# A nanobody against a Phyllobacterium DUF982 protein

This site on a DUF982 domain-containing protein from Phyllobacterium posed a mixed chemical problem. An exposed strand offered backbone hydrogen bonds, while the nearby C-terminal tail mingled aromatic and aliphatic side chains with arginines. A binder had to accommodate greasy and charged groups close together.

Target sequence: MIGAEFPIITVLLADGTTTHRIVSIGQAVDFLVNYWPSERDDRYAIAQQACRDALKGNCSIAAARAAFIDAAREAGIFVDYGFSRRGL

Starting nanobody: QVQLVESGGGLVQAGDSLRLSCAASGRTSIIYRMGWFRQAPGKERERVASINWSGDDIDYADSVKGRFTISRDNAKRTLYLQMNTLKPEDTAVYYCAAEDKSGNIYWGQGTQVTVSS

In silico complex, binder last:
């Protein structure tokens, strides 16, 4: 599994306007654990497990990224503003 | 926390110019890059131009090179976008953005630019 680049994920913070860039699976795990803004429902649990597994090499980065996006859409925080990995 | 307020949008004819302004306030010392983005109806928001704090790293989208100029005035904490030779394809809501070192991006509420043929 080649994970040289993690296509970015952009999420809204709790204020509803500030966005945050997630550029690695490690950052995705950190956001799930420490900064998740609301309810931790079924897709949250799937995303957390998938992202932790991907850090250990037990799940593809693509699958973990997809699970994260599903949880973020369910929570209403997923945005697609067309950022590059470089940000602005 | 950083607050950004855009101004200068409007309705113009193809070939006209507009200058957008973005006033920054709050904890502006944490900001290391600023830029302009735009979003046309039904399209993804896209970068138009960006500039670092010192002003020596400037980037433009290919579609605006040679027509648009990003600049800033550090004394006034204001970012500018000079838009020349406007085309109908430039019609969009234009957003000011500022990025801190933690990967947070602060946004203005946007200003509408409409270019009629």
């Amino acid at each position: 599994m080649i994970g040289a680049e993690f296509p970015i994920i952009t999420v809204l913070l709790a204020d509803g306007t500030t966005t945050h860039r997630i550029v690695s699976i490690g950052q995705a795990v950190d956001f799930l654990v420490n900064y998740w803004p609301s309810e931790r429902d079924d897709r949250y649990a799937i995303a957390q497990q998938a992202c932790r597994d991907a850090l250990k090499g037990n799940c593809s980065i693509a699958a973990a990224r997809a699970a994260f996006i599903d949880a973020a859409r369910e929570a209403g925080i997923f945005v697609d503003y067309g950022f590059s990995r470089r940000g602005l | 926390q950083v607050q950004l307020v855009e101004s200068g949008g409007g309705l113009v004819q193809a070939g006209d110019s507009l200058r957008l302004s973005c006033a920054a306030s709050g904890r502006t010392s944490i900001i290391y890059r600023m830029g302009w983005f735009r979003q046309a109806p039904g399209k993804e928001r896209e970068r138009v131009a960006s500039i670092n704090w010192s002003g020596d790293d400037i980037d433009y989208a290919d579609s605006v090179k040679g027509r648009f100029t990003i600049s800033r005035d550090n004394a006034k904490r204001t970012l500018y976008l000079q838009m020349n030779t406007l085309k109908p394809e430039d019609t969009a809501v234009y957003y000011c953005a500022a990025e801190d070192k933690s990967g947070n991006i602060y946004w203005g509420q946007g200003t509408q630019v409409t270019v009629s043929s």

Nothing was tested at the bench; all structures and changes in binding were computed. Numbering runs sequentially along each chain, not by an antibody scheme.

Initially, the binder's CDR3 paired with the target strand at Thr19 and Arg21, while its framework lay against the target's Tyr81, Phe83 and Leu88. Each mutant was built from, and compared with, the best design so far.

## Gly35His

Gly35His gave a far poorer predicted binder. The CDR1 glycine had only grazed the target's Leu88, and the mutant could not be placed reliably. An imidazole ring probably needed more room than was available.

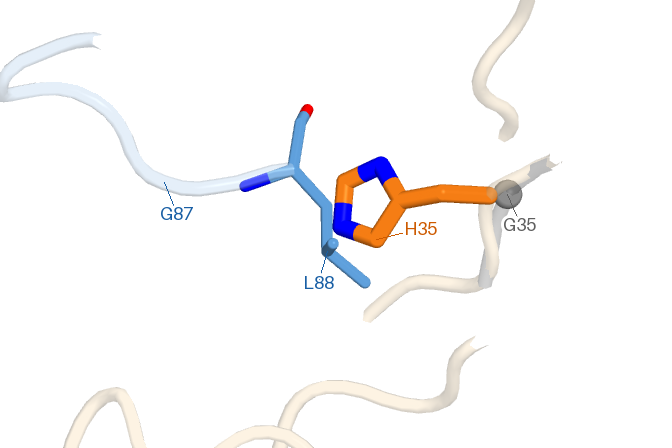
Gly35His laid onto the earlier pose near target Gly87 and Leu88, with the old side chain gray, the new one orange and target residues blue. The close-ups each come from a single predicted structure, whose polar contacts are dashed; some don't hold up in repeat predictions, and the text doesn't count them.

## Gly35Gln

With Gly35Gln, the modelled interaction became much weaker. Again no dependable binding mode emerged. Glutamine is more flexible than histidine, so their shared bulk seemed the likelier obstacle.

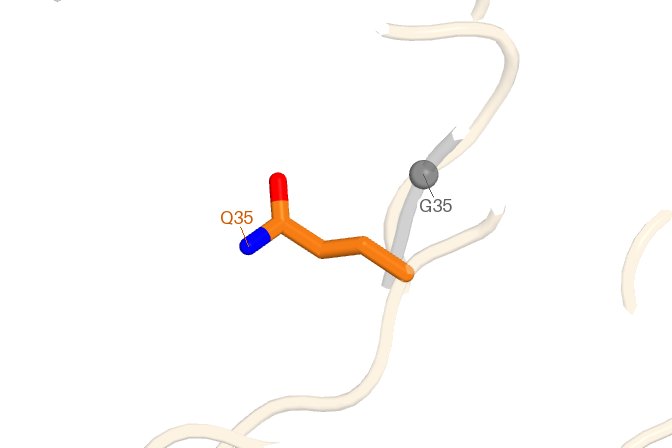
Gly35Gln, with no target residue near enough to be drawn.

## Arg33Lys

Arg33Lys left predicted affinity about the same. Either CDR1 side chain rested against the target's Leu88 and put a positive charge near its Arg86. The binder's Asp59 lost its salt bridge to that arginine, at no evident cost.

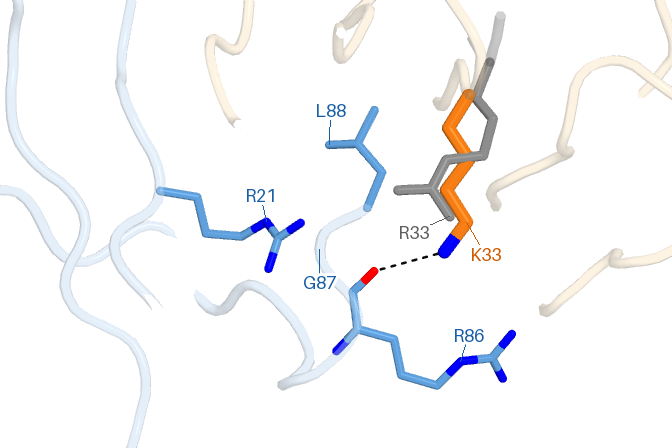
Arg33Lys with target Arg21, Arg86, Gly87 and Leu88.

## Ile105Thr

Ile105Thr was expected to enhance affinity greatly. This CDR3 residue kept its backbone hydrogen bond to the target's Thr19 and its contact with Phe83, but stopped pressing against Arg21 and Leu88. The binder's Arg47 gained a hydrogen bond to the target's Gly87 backbone. A smaller, polar side chain may have let the tail settle more comfortably. The replacement was carried forward.

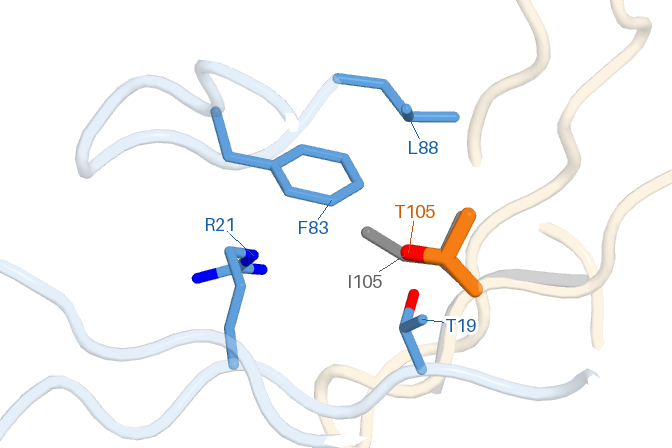
Ile105Thr with target Thr19, Arg21, Phe83 and Leu88.

## Asp59Asn/Gly103Asp

Asp59Asn/Gly103Asp made no appreciable difference to the modelled interaction. In CDR2, Asn59 traded a salt bridge with the target's Arg86 for a hydrogen bond. In CDR3, Asp103 kept the backbone bond to the target's Arg21 and added packing and a salt bridge there. The binder's Arg47 lost its bond to target Gly87. Gains and losses may have cancelled, and neither replacement was kept.

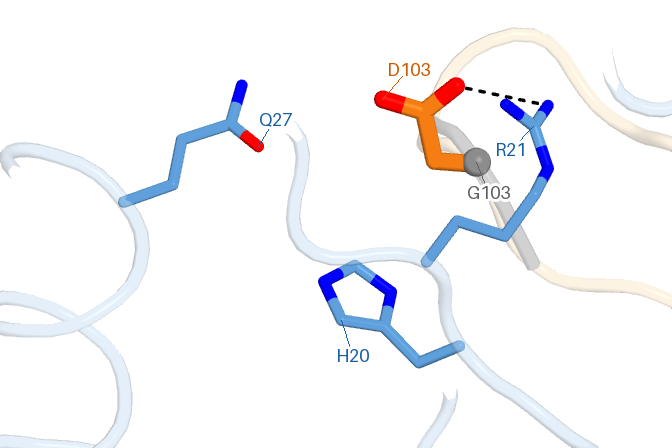
Gly103Asp with target His20, Arg21 and Gln27.

## Arg33Leu/Glu99Asp

Arg33Leu/Glu99Asp produced a better predicted binder. Both old side chains had touched the target's Leu88 and hydrogen-bonded to its backbone. In a shifted pose, both new ones met its Phe83 instead, and CDR3's Asp99 preserved the salt bridge to its Arg21.

The binder's Thr105 gained a hydrogen bond to that arginine, and its Phe37 and Ala97 reached target Gly82 and Phe83 respectively, while its Arg47 and Ser50 lost their bonds to the tail's backbone. Closer packing around Phe83 may have helped, though neither replacement could be credited alone. Both were retained.

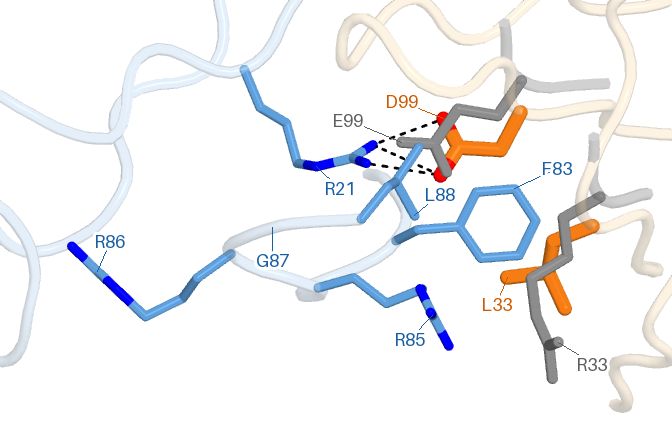
Arg33Leu/Glu99Asp with target Arg21, Phe83, Arg85, Arg86, Gly87 and Leu88.

## Tyr32Ile/Gly35Val

Tyr32Ile/Gly35Val was expected to reduce affinity sharply. In CDR1, Tyr32 had lain against the target's Leu88 and Gly35 had brushed its Phe83; the mutant had no trustworthy placement. Crowding at position 35 would fit the histidine and glutamine results, but losing the tyrosine could also have mattered.

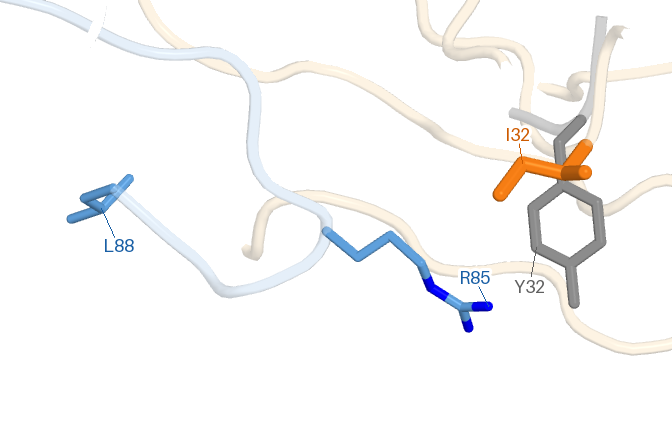
Tyr32Ile with target Arg85 and Leu88.

## Asp100Gly

The modelled interaction weakened with Asp100Gly. The CDR3 aspartate had made only glancing contact with the target's Leu88, and glycine made none consistently, while the binder's Asn104 gained contact with target Thr18. These changes did not explain the loss; glycine may have loosened the loop.

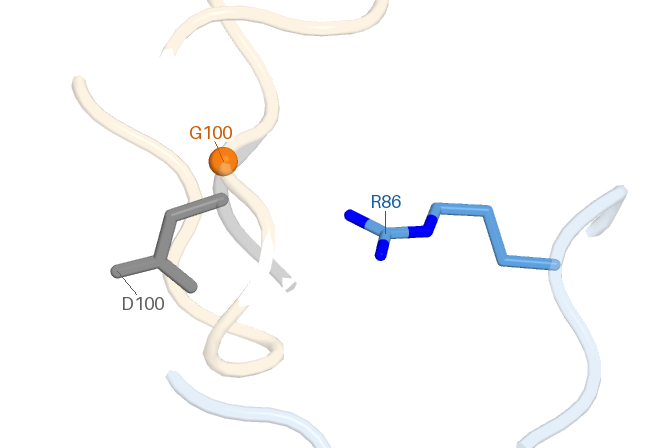
Asp100Gly with target Arg86.

## Asp99Tyr

Asp99Tyr made the nanobody a much poorer predicted binder. The aspartate had paired with the target's Arg21 beside Phe83, whereas the mutant's position on the target was uncertain. Tyrosine removed the charge and added a large ring, and either could have been responsible.

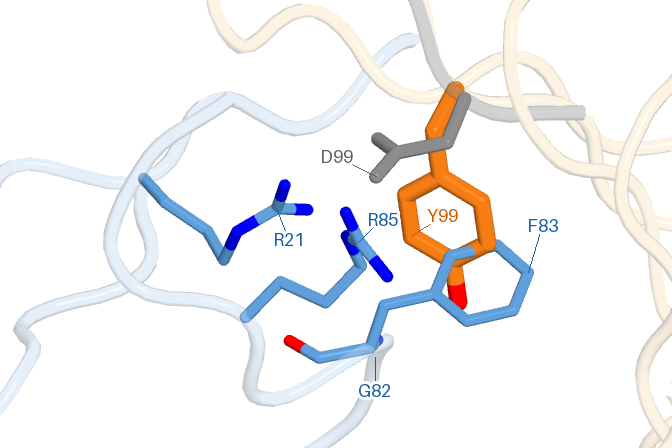
Asp99Tyr laid onto the earlier pose, with target Arg21, Gly82, Phe83 and Arg85.

## Asp100Tyr/Thr105Ser

For Asp100Tyr/Thr105Ser, predicted affinity fell steeply. The binder's Asp100 had been peripheral, but its Thr105 had bonded to the target's Thr19 and Arg21 and touched Phe83. No convincing complex was modelled. Serine lacks a methyl group for packing and tyrosine may have disturbed the loop, but their effects were not separable.

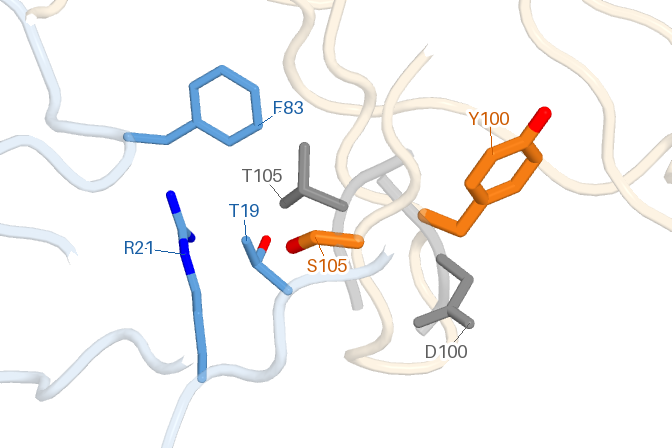
Asp100Tyr/Thr105Ser with target Thr19, Arg21 and Phe83.

## Tyr106Leu

Tyr106Leu was a poorer predicted binder. The CDR3 tyrosine had rested on the target's Thr18, whereas leucine only skimmed Thr17 and Thr18. New contacts from the binder's Asn104 to Thr18, and from its Trp107 backbone to Thr17, apparently did not make up for the flat ring.

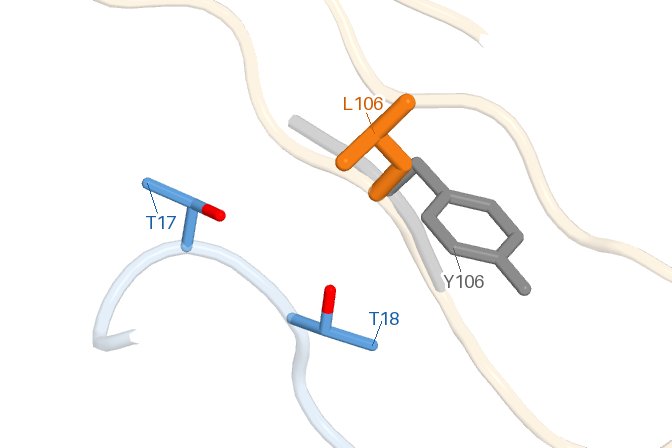
Tyr106Leu with target Thr17 and Thr18.

## Gly103Glu

Predicted affinity was essentially unchanged by Gly103Glu. Glutamate kept the backbone pairing with the target's Arg21, lay along that residue, bonded through its backbone to His20, and formed salt bridges with Arg21 and Arg86. Exposed ion pairs often barely repay the cost of shedding water, which might explain this. Glycine stayed.

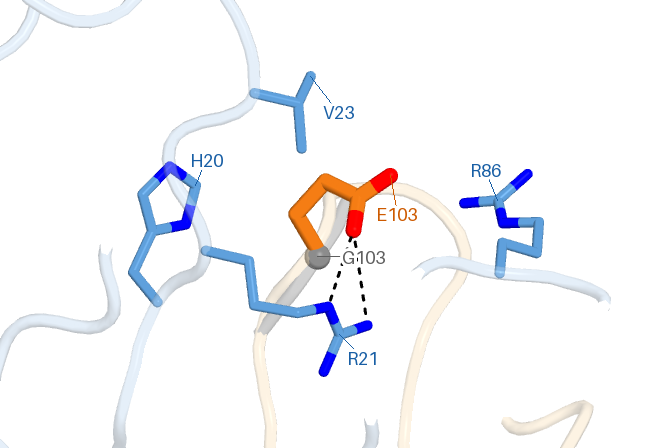
Gly103Glu with target His20, Arg21, Val23 and Arg86.

## Thr105Ile

The reversion Thr105Ile weakened the modelled interaction. Isoleucine kept the target's Thr19 and Phe83 as partners and regained Leu88, but could not hydrogen-bond to Arg21 through its side chain. The pose shifted, taking the binder's Leu33 from target Phe83 to Arg86. Threonine was thus favored in both backgrounds, plausibly for its size and polarity.

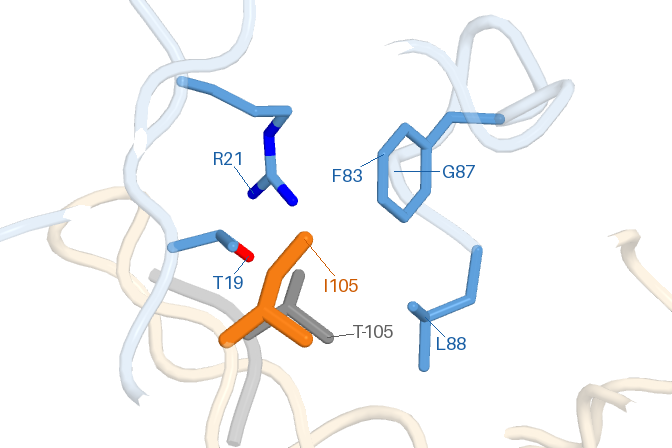
Thr105Ile with target Thr19, Arg21, Phe83, Gly87 and Leu88.

## Asp100Val/Lys101Met

Asp100Val/Lys101Met was expected to reduce affinity severely. In CDR3, Lys101 had leaned on the target's Leu88 and Asp100 had just reached it. With both made hydrophobic, the model found no reliable arrangement, and the old contacts gave little clue why.

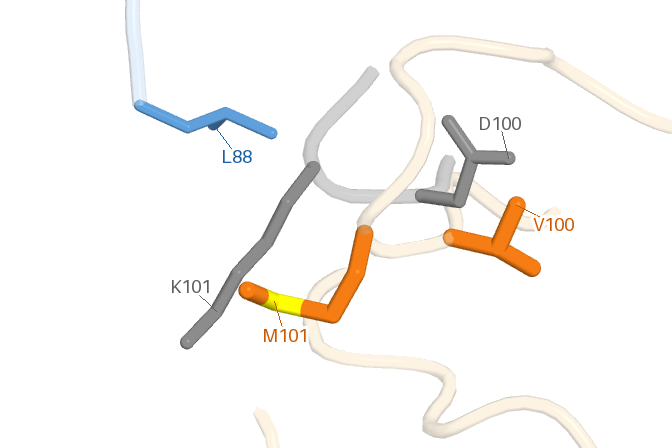
Asp100Val/Lys101Met laid onto the earlier pose, with target Leu88.

## Gly103Arg

With Gly103Arg, the modelled interaction grew stronger. Arginine preserved the backbone pairing with the target's Arg21 and added hydrogen bonds to His20, the Arg21 backbone and Gln27. It also stretched across those residues and Val23. Since acidic residues here had brought no net gain, reach and hydrogen-bond donation seemed to matter more than complementing Arg21's charge. This replacement joined the best design so far.

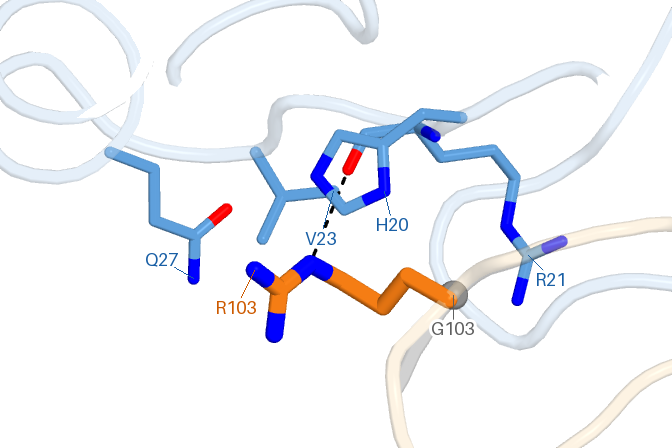
Gly103Arg with target His20, Arg21, Val23 and Gln27.

## Ser102Ile/Tyr106Trp

Ser102Ile/Tyr106Trp yielded a poorer predicted binder. The faint contact of binder position 102 moved from the target's His20 to Arg21, and Trp106 still covered Thr18. The binder's Asp100, Asn104 and Trp107 gained contacts, but its Arg103 lost packing on target Arg21 and side-chain hydrogen bonds to Arg21 and Gln27. That loss may have been decisive, though it could not be traced to either replacement.

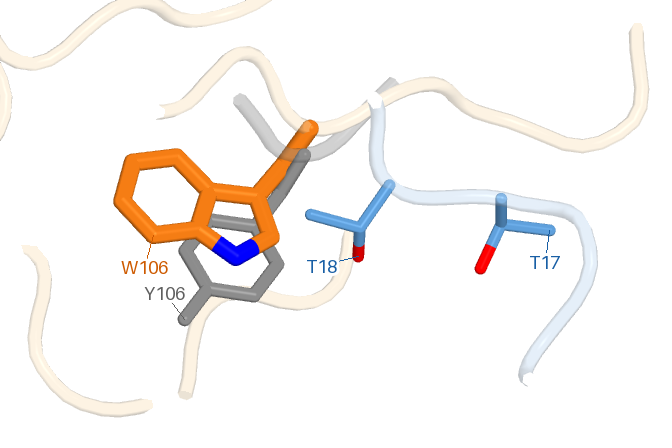
Tyr106Trp with target Thr17 and Thr18.

## What this target wants

The best design overall carried Arg33Leu/Glu99Asp/Gly103Arg/Ile105Thr. It was a far better predicted binder than the start, with a confidently modelled interface.

Final nanobody: QVQLVESGGGLVQAGDSLRLSCAASGRTSIIYLMGWFRQAPGKERERVASINWSGDDIDYADSVKGRFTISRDNAKRTLYLQMNTLKPEDTAVYYCAADDKSRNTYWGQGTQVTVSS

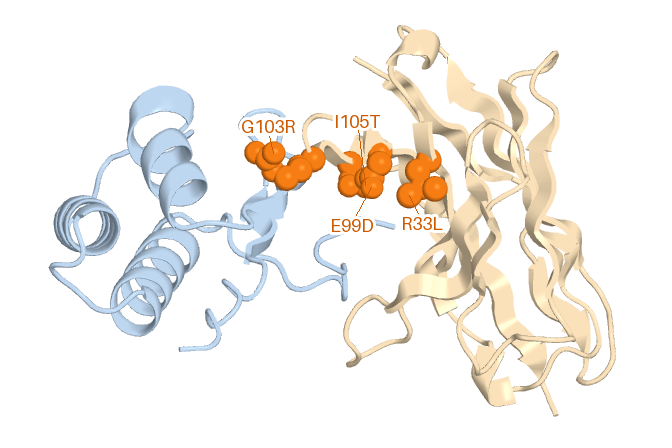
The final complex, with the target pale blue, the binder pale orange and the side chains that differ from the start as orange spheres.

The predictions favored a CDR3 paired, backbone to backbone, with the target's Thr19 and Arg21. Binder position 105 suited a small, polar threonine between target Arg21 and Phe83, and position 99 an acid facing Arg21. Position 103 did best with a long hydrogen-bond donor reaching target Val23 and Gln27, and position 106 with tyrosine over target Thr18.

The unchanged binder residues Phe37, Arg45, Arg47, Ser50 and Trp107 together held the target's Tyr81, Phe83 and Leu88. Leu33 made no notable final contact, so its own contribution remained unclear.

The predictions argued against enlarging binder Gly35, placing tyrosine at 99 or restoring isoleucine at 105. Every mutant lacking Asp100 also fared worse, though only glycine was tried alone. Extra salt bridges to the target's arginines did not by themselves raise predicted affinity.